Researcher: The target is a pentatricopeptide repeat-containing protein from Papaver somniferum.

Target sequence: MHVGSSLIEMYAKCGNLTDAEYVFHAMPTRDMISWNSIIKAYSQNGYPKKAIMHFRKMTEEEGIKPTSTTFVAVLSACSHSGLVDEGLTFLRQ

Starting binder: SEEEEAREIAEEIVDRMAEAFKRAKIDAEDIEKIVKESFDEIVDVIKKEFGERWLLVLLFVIERFIEVAEEMGDESLVEFLKRRYEKAKALQ

The two are predicted to dock like this:
């Protein structure tokens, strides 16, 4: 059950977000731990918008309750977004 | 100014967090627990993200969290955050 989430975290720490994404989407079920892992992966690798989007999917679409791990990951993403907005171009793609 | 800039950043961070959790309909009791449990990690994130400006940003972040907690009517969280604010302010 947690093998997929451990792989997501391993790939994210190596900077291999592509494989982290692949594992996340290939899992037959995605629970709170797998959602936290992918959100943290996006936050750590400089993709705050994707981190926030997955947080919204986790909570709004899947109805999975966030934890303190989720909160820290989202705060990290919001911190990165705030720096971009303040200094230059807002993250709009 | 540097102070005004840090205040604006801190307010944007906290306001985005509050909006996200409001959209997710997270219970007030869960928010209190989550904030208390994650506070030390939040400080680490701010140190990492803001470098030499970290303490200034942290002070405004805590201040904005206090305002949000007051709006929620959560006295326990307000007191928790005020204690952390005073500790951080002593480092200036």
């Amino acid at each position: 059950m947690h093998v997929g989430s451990s792989l997501i975290e391993m790939y994210a720490k190596c900077g291999n977000l592509t494989d982290a994404e692949y594992v996340f989407h290939a899992m037959p079920t995605r629970d709170m731990i797998s959602w936290n892992s992918i959100i943290k992966a996006y936050s750590q690798n400089g993709y705050p918008k994707k981190a926030i989007m997955h947080f919204r999917k986790m909570t709004e679409e899947e109805g999975i309750k966030p934890t303190s791990t989720t909160f820290v990951a989202v705060l990290s993403a919001c911190s990165h977004s705030g720096l971009v907005d303040e200094g230059l171009t807002f993250l709009r793609q | 100014s540097e102070e005004e800039e840090a205040r604006e950043i801190a307010e944007e961070i906290v306001d985005r967090m509050a909006e996200a959790f409001k959209r997710a309909k997270i219970d007030a009791e869960d928010i209190e627990k989550i904030v208390k449990e994650s506070f030390d990690e939040i400080v680490d994130v701010i140190k990492k993200e803001f470098g030499e400006r970290w303490l200034l940003v942290l002070l405004f972040v805590i201040e904005r969290f206090i305002e949000v907690a007051e709006e929620m009517g959560d006295e326990s969280l307000v007191e928790f955050l005020k204690r952390r604010y005073e500790k951080a302010k002593a480092l200036q």

Modeller: All structures and binding outcomes here are computed, not measured.

Researcher: Is the binder mutant F21M with I34S expected to have higher affinity for the target?

Modeller: No, a large decrease is expected, so the starting design remains the incumbent. Binder F21 in helix 1 lies against target F55 and F71, and binder I34 in helix 2 against target P66, T67 and F71. The mutant cannot be placed reliably. Thinner hydrophobic cover around target F71 may be why, but neither mutation can be singled out.

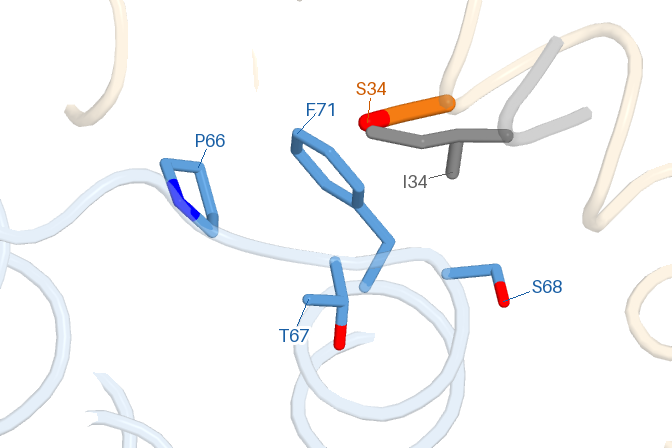
I34S near target P66, T67, S68 and F71, with the old side chain gray, the new one orange and target residues blue. In every panel, a dashed line is a polar contact in that particular model; some don't hold up in repeat predictions, and the text doesn't count them.

Researcher: Does the I42V mutant gain or lose affinity?

Modeller: It gains predicted affinity and becomes the incumbent. The smaller valine in helix 2 touches target F71 and L75 just as isoleucine does, while binder R16 loses its salt bridge to target D85. These contacts don't explain the gain.

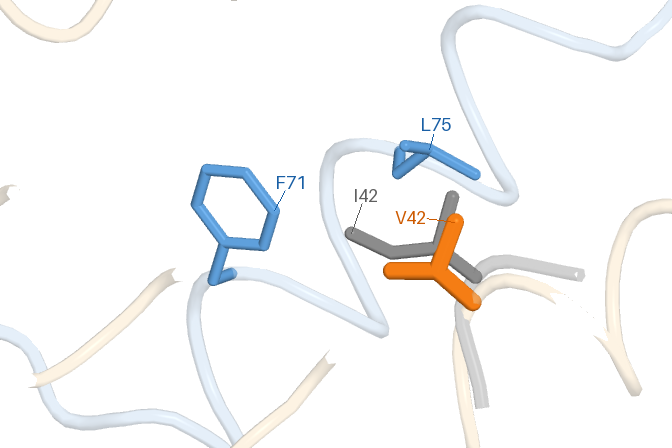
I42V beside target F71 and L75.

Researcher: Do R16E and R23K leave affinity intact?

Modeller: No, predicted affinity drops sharply, and both are discarded. In helix 1, E16 still touches target C78. Binder K23 stays near the like-charged target R56 but lacks arginine's salt bridge to target E60, and binder E12 now sits near the acidic target D85. A poorer charge match is possible, though unproven.

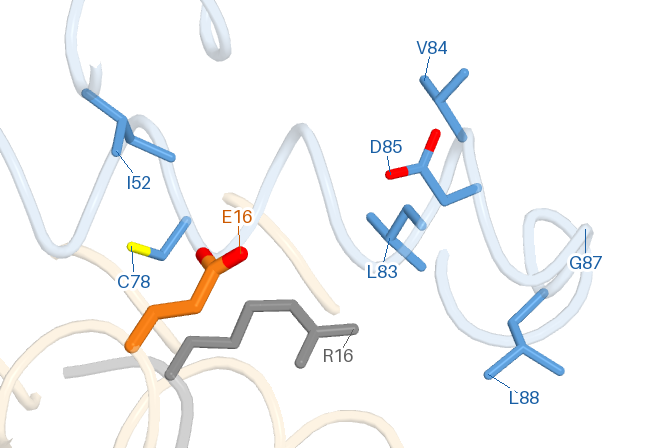
R16E with target C78, V84 and D85.

Researcher: Does A20L with R53Q raise, lower or preserve binding?

Modeller: It raises predicted binding, and both mutations join V42 in the incumbent. Alanine in helix 1 reaches only target F55, whereas leucine also reaches target I52 and R56, plausibly burying more nonpolar surface. In the loop, Q53 meets target F90, where arginine has no lasting contact. Either could contribute.

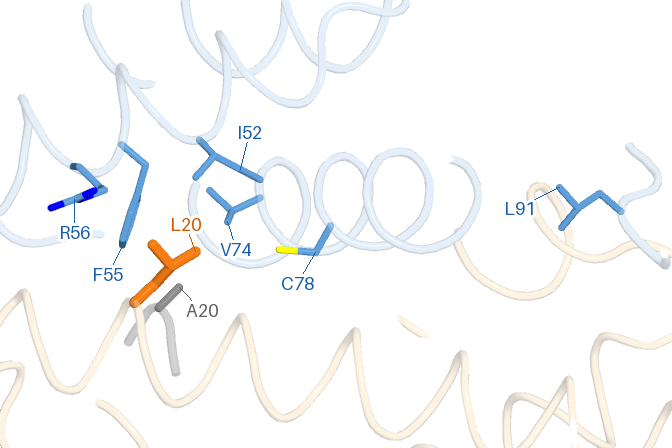
A20L among target I52, F55 and R56.

Researcher: Good or bad for binding: R23Y?

Modeller: Neither, by prediction, so R23 stays. Tyrosine still rests against target E60, giving up the salt bridge but also removing a positive charge near target R56. The two effects may cancel.

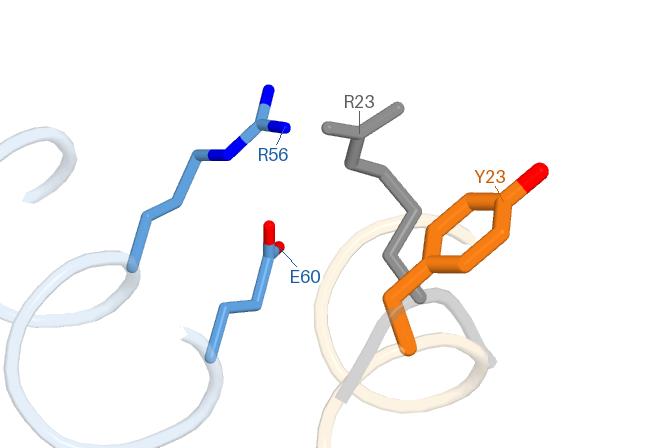
R23Y beside target R56 and E60.

Researcher: True or false: R16T, M17F, L20Y and E49Q together would cost some binding.

Modeller: True, a large loss is predicted, and the incumbent stands. The binder shifts. T16 gives up arginine's contact with target C78, hydrogen bond to target S81 and salt bridge to target D85, all present in this incumbent. Binder F17 loses target C78, and binder Y20 keeps only target F55, suggesting the rings fit poorly. Binder Q49 retains the hydrogen bond to target H80.

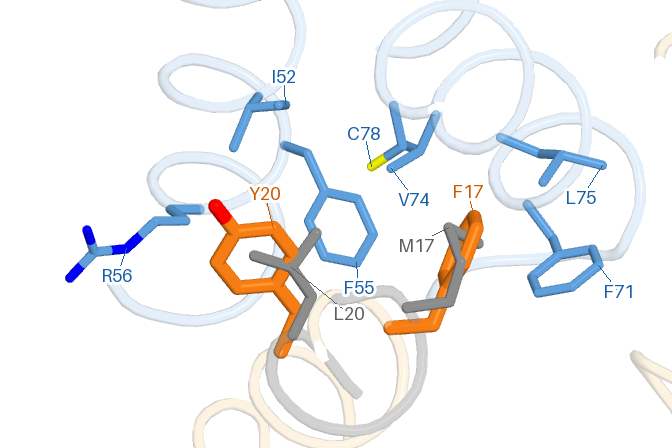
L20Y and M17F with target I52, F55, F71 and C78.

Researcher: Are I9P, A24S, E49K and F65Y expected to increase affinity?

Modeller: No, little change is expected, and none is kept. The pose moves, and proline, usually awkward in a helix, loses isoleucine's contact with target L88. Binder K49 touches target S79 and H80 without the former hydrogen bond. Binder S24 and Y65 still meet target T59 and F71 respectively, which may help explain the tolerance.

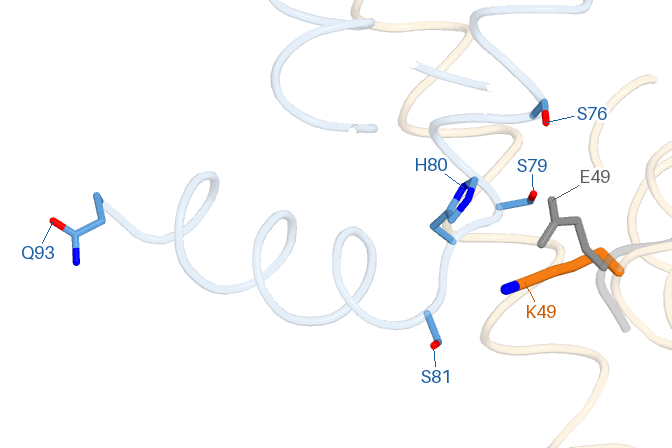
E49K near target S79 and H80.

Researcher: Tell me whether the F50Y, Q53R mutant gains or loses affinity.

Modeller: Neither; modelled affinity is about the same, and the incumbent stays. In helix 2, Y50 loses target L83, but hydrogen-bonds to the backbone of target S79. Binder R53 lets go of target F90. Tolerating this reversal hints that L20 supplies most of the earlier gain, unless Y50 compensates.

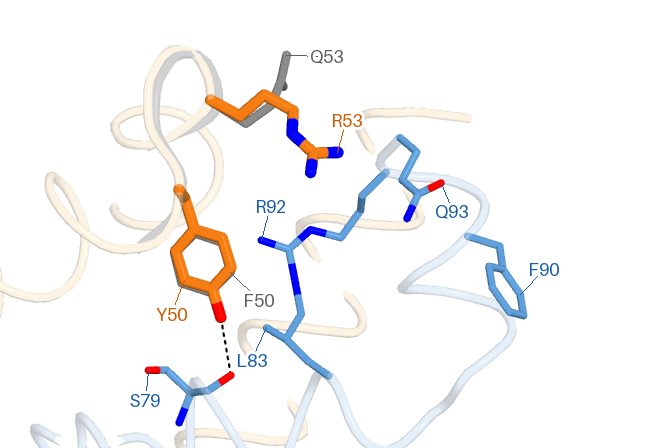
F50Y and Q53R with target S79, L83 and F90.

Researcher: Do I9L, I13F, R16Y and E49D leave affinity intact?

Modeller: No, computed affinity drops, so they are set aside. In a shifted pose, binder Y16 hydrogen-bonds to the backbone of target V74 and spreads over target L75, C78 and V84, while binder D49 hydrogen-bonds to target S79. But binder L9 disengages, F13 loses target C78 and S79, and binder M17 loses target F71. The new contacts apparently don't repay the disturbed packing.

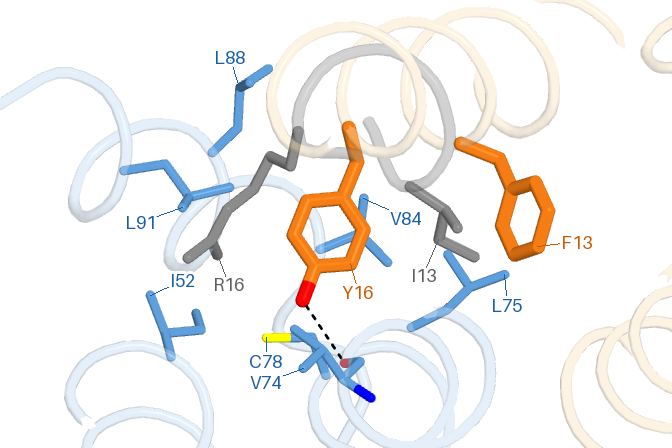
R16Y and I13F among target V74, L75, C78 and V84.

Researcher: Do R16L, M17T, L20I and R23K raise, lower or preserve binding?

Modeller: They lower it in the prediction and aren't kept. Binder M17 spans target F71, V74, L75 and C78, while the short, polar threonine reaches only F71. The binder repositions, with L16 against target V84 and L88, I20 leaving target I52 and R56, and K23 leaving target E60. Losing methionine's reach is one plausible cost.

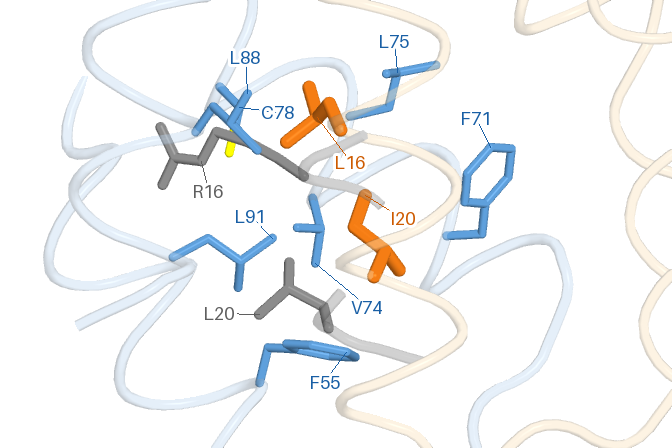
L20I and R16L with target F55, F71, C78 and L88.

Researcher: Good or bad for binding: R16E, L20A, R23K and S38G?

Modeller: Very bad, as modelled, so the incumbent holds. Binder E16 loses the polar links to target S81 and D85, A20 keeps only target F55, and K23 loses target E60. Glycine in helix 2 merely grazes target S68, where serine sits snugly. Binder M17 also slips off target V74 and C78, so the damage may be spread widely.

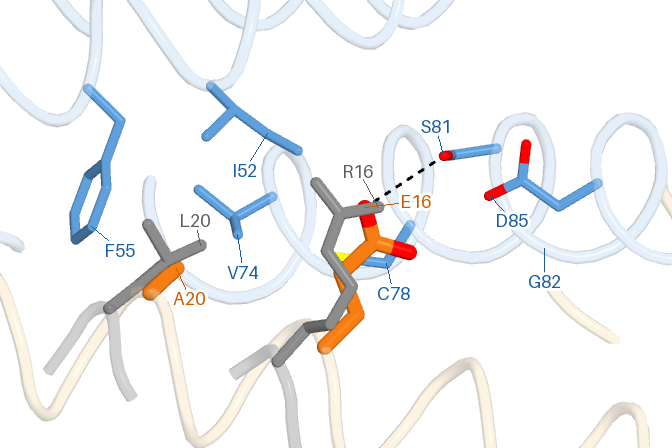
R16E and L20A near target I52, F55, C78 and D85.

Researcher: True or false: I26T would cost some binding.

Modeller: False; predicted binding is retained, though without a gain I26 stays. This loop isoleucine leans on target P66, which threonine only brushes, and binder D30 loses its salt bridge to target K65. Both contacts seem dispensable.

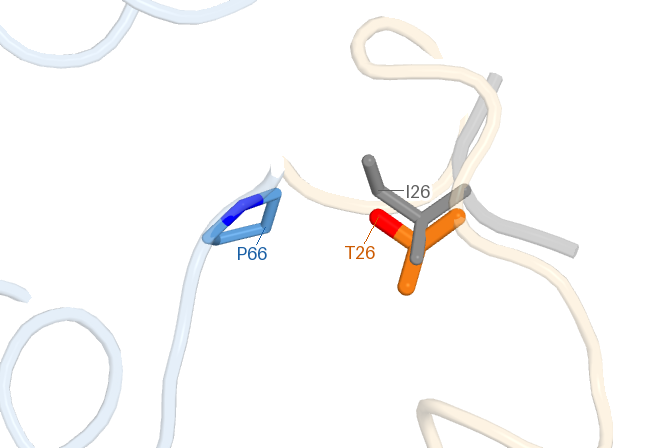
I26T beside target P66.

Researcher: Are E5Y, F21Y, R23W and Q53W expected to increase affinity?

Modeller: No, a decrease is expected, and the incumbent is unchanged. Binder Y21 keeps phenylalanine's contacts with target F55, P66 and F71. Binder Y5 trades target L88 for L91, binder W53 trades target F90 for L91, and binder W23 lies against target R56 instead of pairing with E60. The added rings mostly exchange contacts, with no clear culprit.

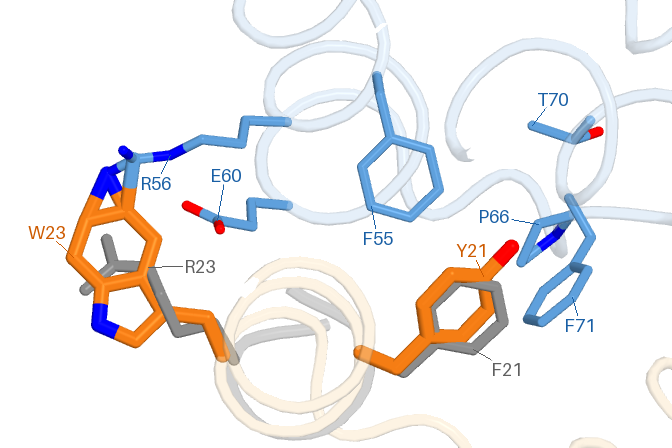
F21Y and R23W with target F55, R56, E60 and F71.

Researcher: Does the L20A, R23K mutant gain or lose affinity?

Modeller: It loses a great deal of predicted affinity and is dropped. Alanine cannot reach target I52 or R56, and lysine loses target E60 while staying near the positive target R56. Lost packing and unrelieved repulsion may add up.

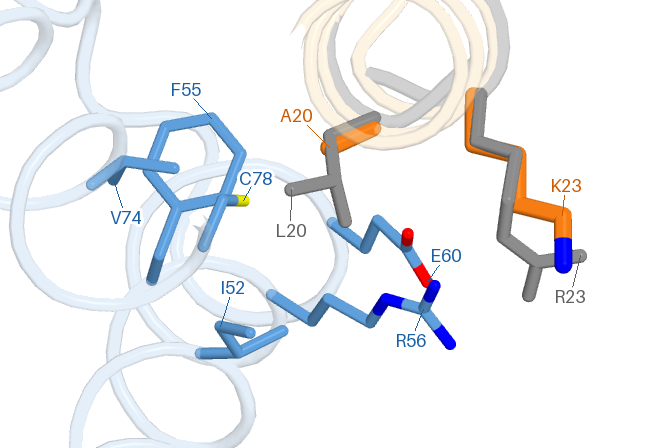
L20A and R23K near target I52, F55, R56 and E60.

Researcher: Does L20G leave affinity intact?

Modeller: No, predicted affinity falls steeply, so L20 stays. Glycine hardly meets target F55 and loses target I52 and R56. This lone mutation shows that the position matters, probably through leucine's hydrophobic packing, though glycine may also loosen the helix.

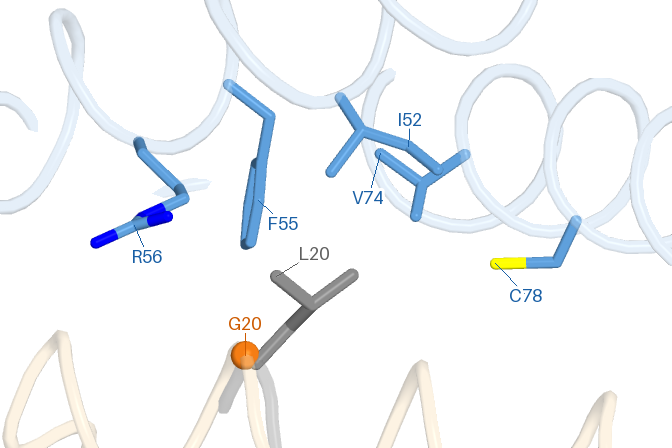
L20G among target I52, F55 and R56.

Researcher: Does R16E alone raise, lower or preserve binding?

Modeller: It preserves modelled binding, and the incumbent keeps R16. Glutamate still touches target C78, so arginine's bonds to target S81 and D85 seem to add little. That casts suspicion on R23K in the earlier pair, although the background differs. The lost bridge to target E60 can't be the whole reason, since R23Y loses it too.

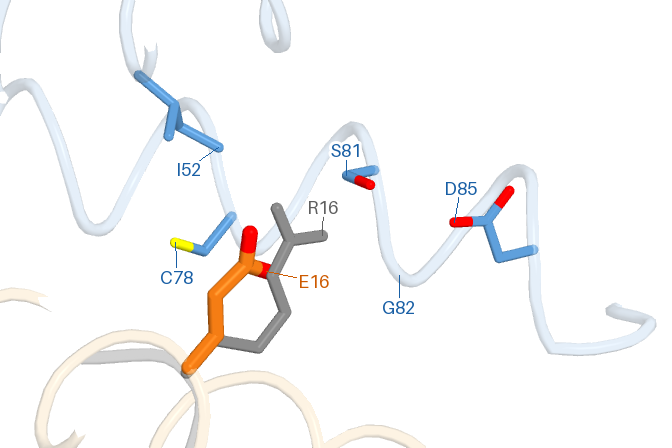
R16E beside target C78, S81 and D85.

Researcher: Good or bad for binding: E2K, F21Y, V42I and E49K?

Modeller: Good, by prediction, and this mutant becomes the incumbent. Binder K2 gains a contact with target L91. Binder K49 exchanges glutamate's hydrogen bond to target H80 for one to the backbone of target S79, plus a salt bridge to target D85. Binder Y21 and the restored I42 keep their predecessors' partners. The new charge pair may help, but E49K also appears in a neutral mutant without that bridge, and nothing isolates it.

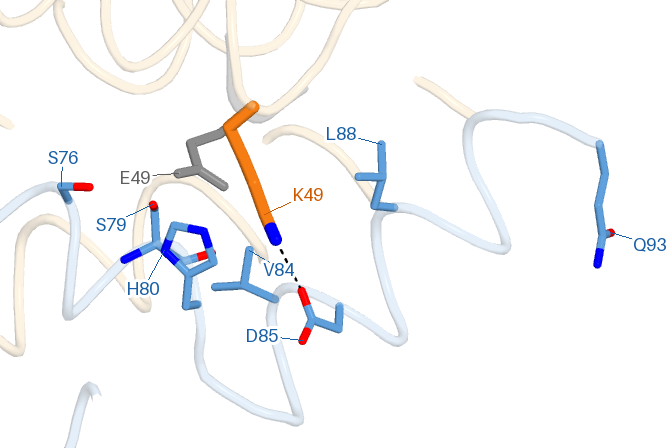
E49K with target S79, H80 and D85.

Researcher: True or false: E5W, I34W, V35M and F50M would cost some binding.

Modeller: True, a heavy loss is predicted, and none is kept. Binder W5 loses target F90 and L91, and binder M50 trades target L88 for S79. Binder W34 adds target P66 and S68, while M35 stays on target F71. Crowding there, or the lost hydrophobic contacts, could be responsible.

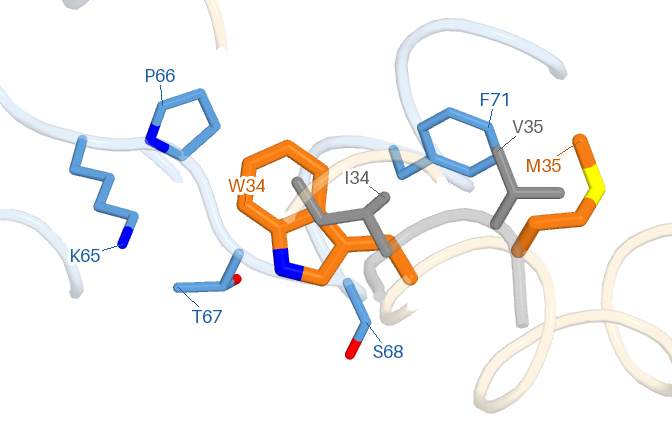
I34W and V35M near target P66, T67, S68 and F71.

Researcher: Which design is best overall?

Modeller: The incumbent, carrying E2K, A20L, F21Y, E49K and R53Q, is predicted to bind far better than the start.

Its sequence: SKEEEAREIAEEIVDRMAELYKRAKIDAEDIEKIVKESFDEIVDVIKKKFGEQWLLVLLFVIERFIEVAEEMGDESLVEFLKRRYEKAKALQ

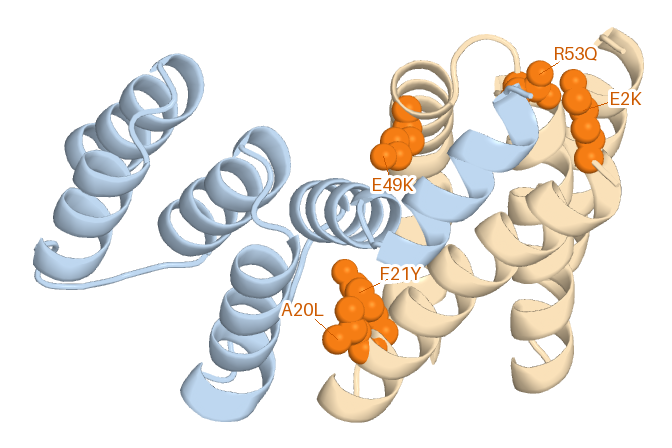
The final complex, with the target pale blue, the binder pale orange and side chains that differ from the start as orange spheres.

Researcher: What does this target want from a binder?

Modeller: The predictions favor hydrophobic cover over target F55, F71, L75 and C78. Binder I13, M17, L20 and an aromatic residue at 21 supply it from helix 1, with I34, V35 and valine or isoleucine at 42 from helix 2. Leucine at 20, reaching target I52, F55 and R56, has the firmest support. Lysine at binder 49, facing target S79 and D85, is favored only as part of a combination.

They tolerate glutamate at binder 16, tyrosine at 23 and threonine at 26. They disfavor shrinking binder residue 20. On the weaker evidence of combined mutations, they also argue against lysine at 23, replacing M17 or I34, and adding several bulky rings at once.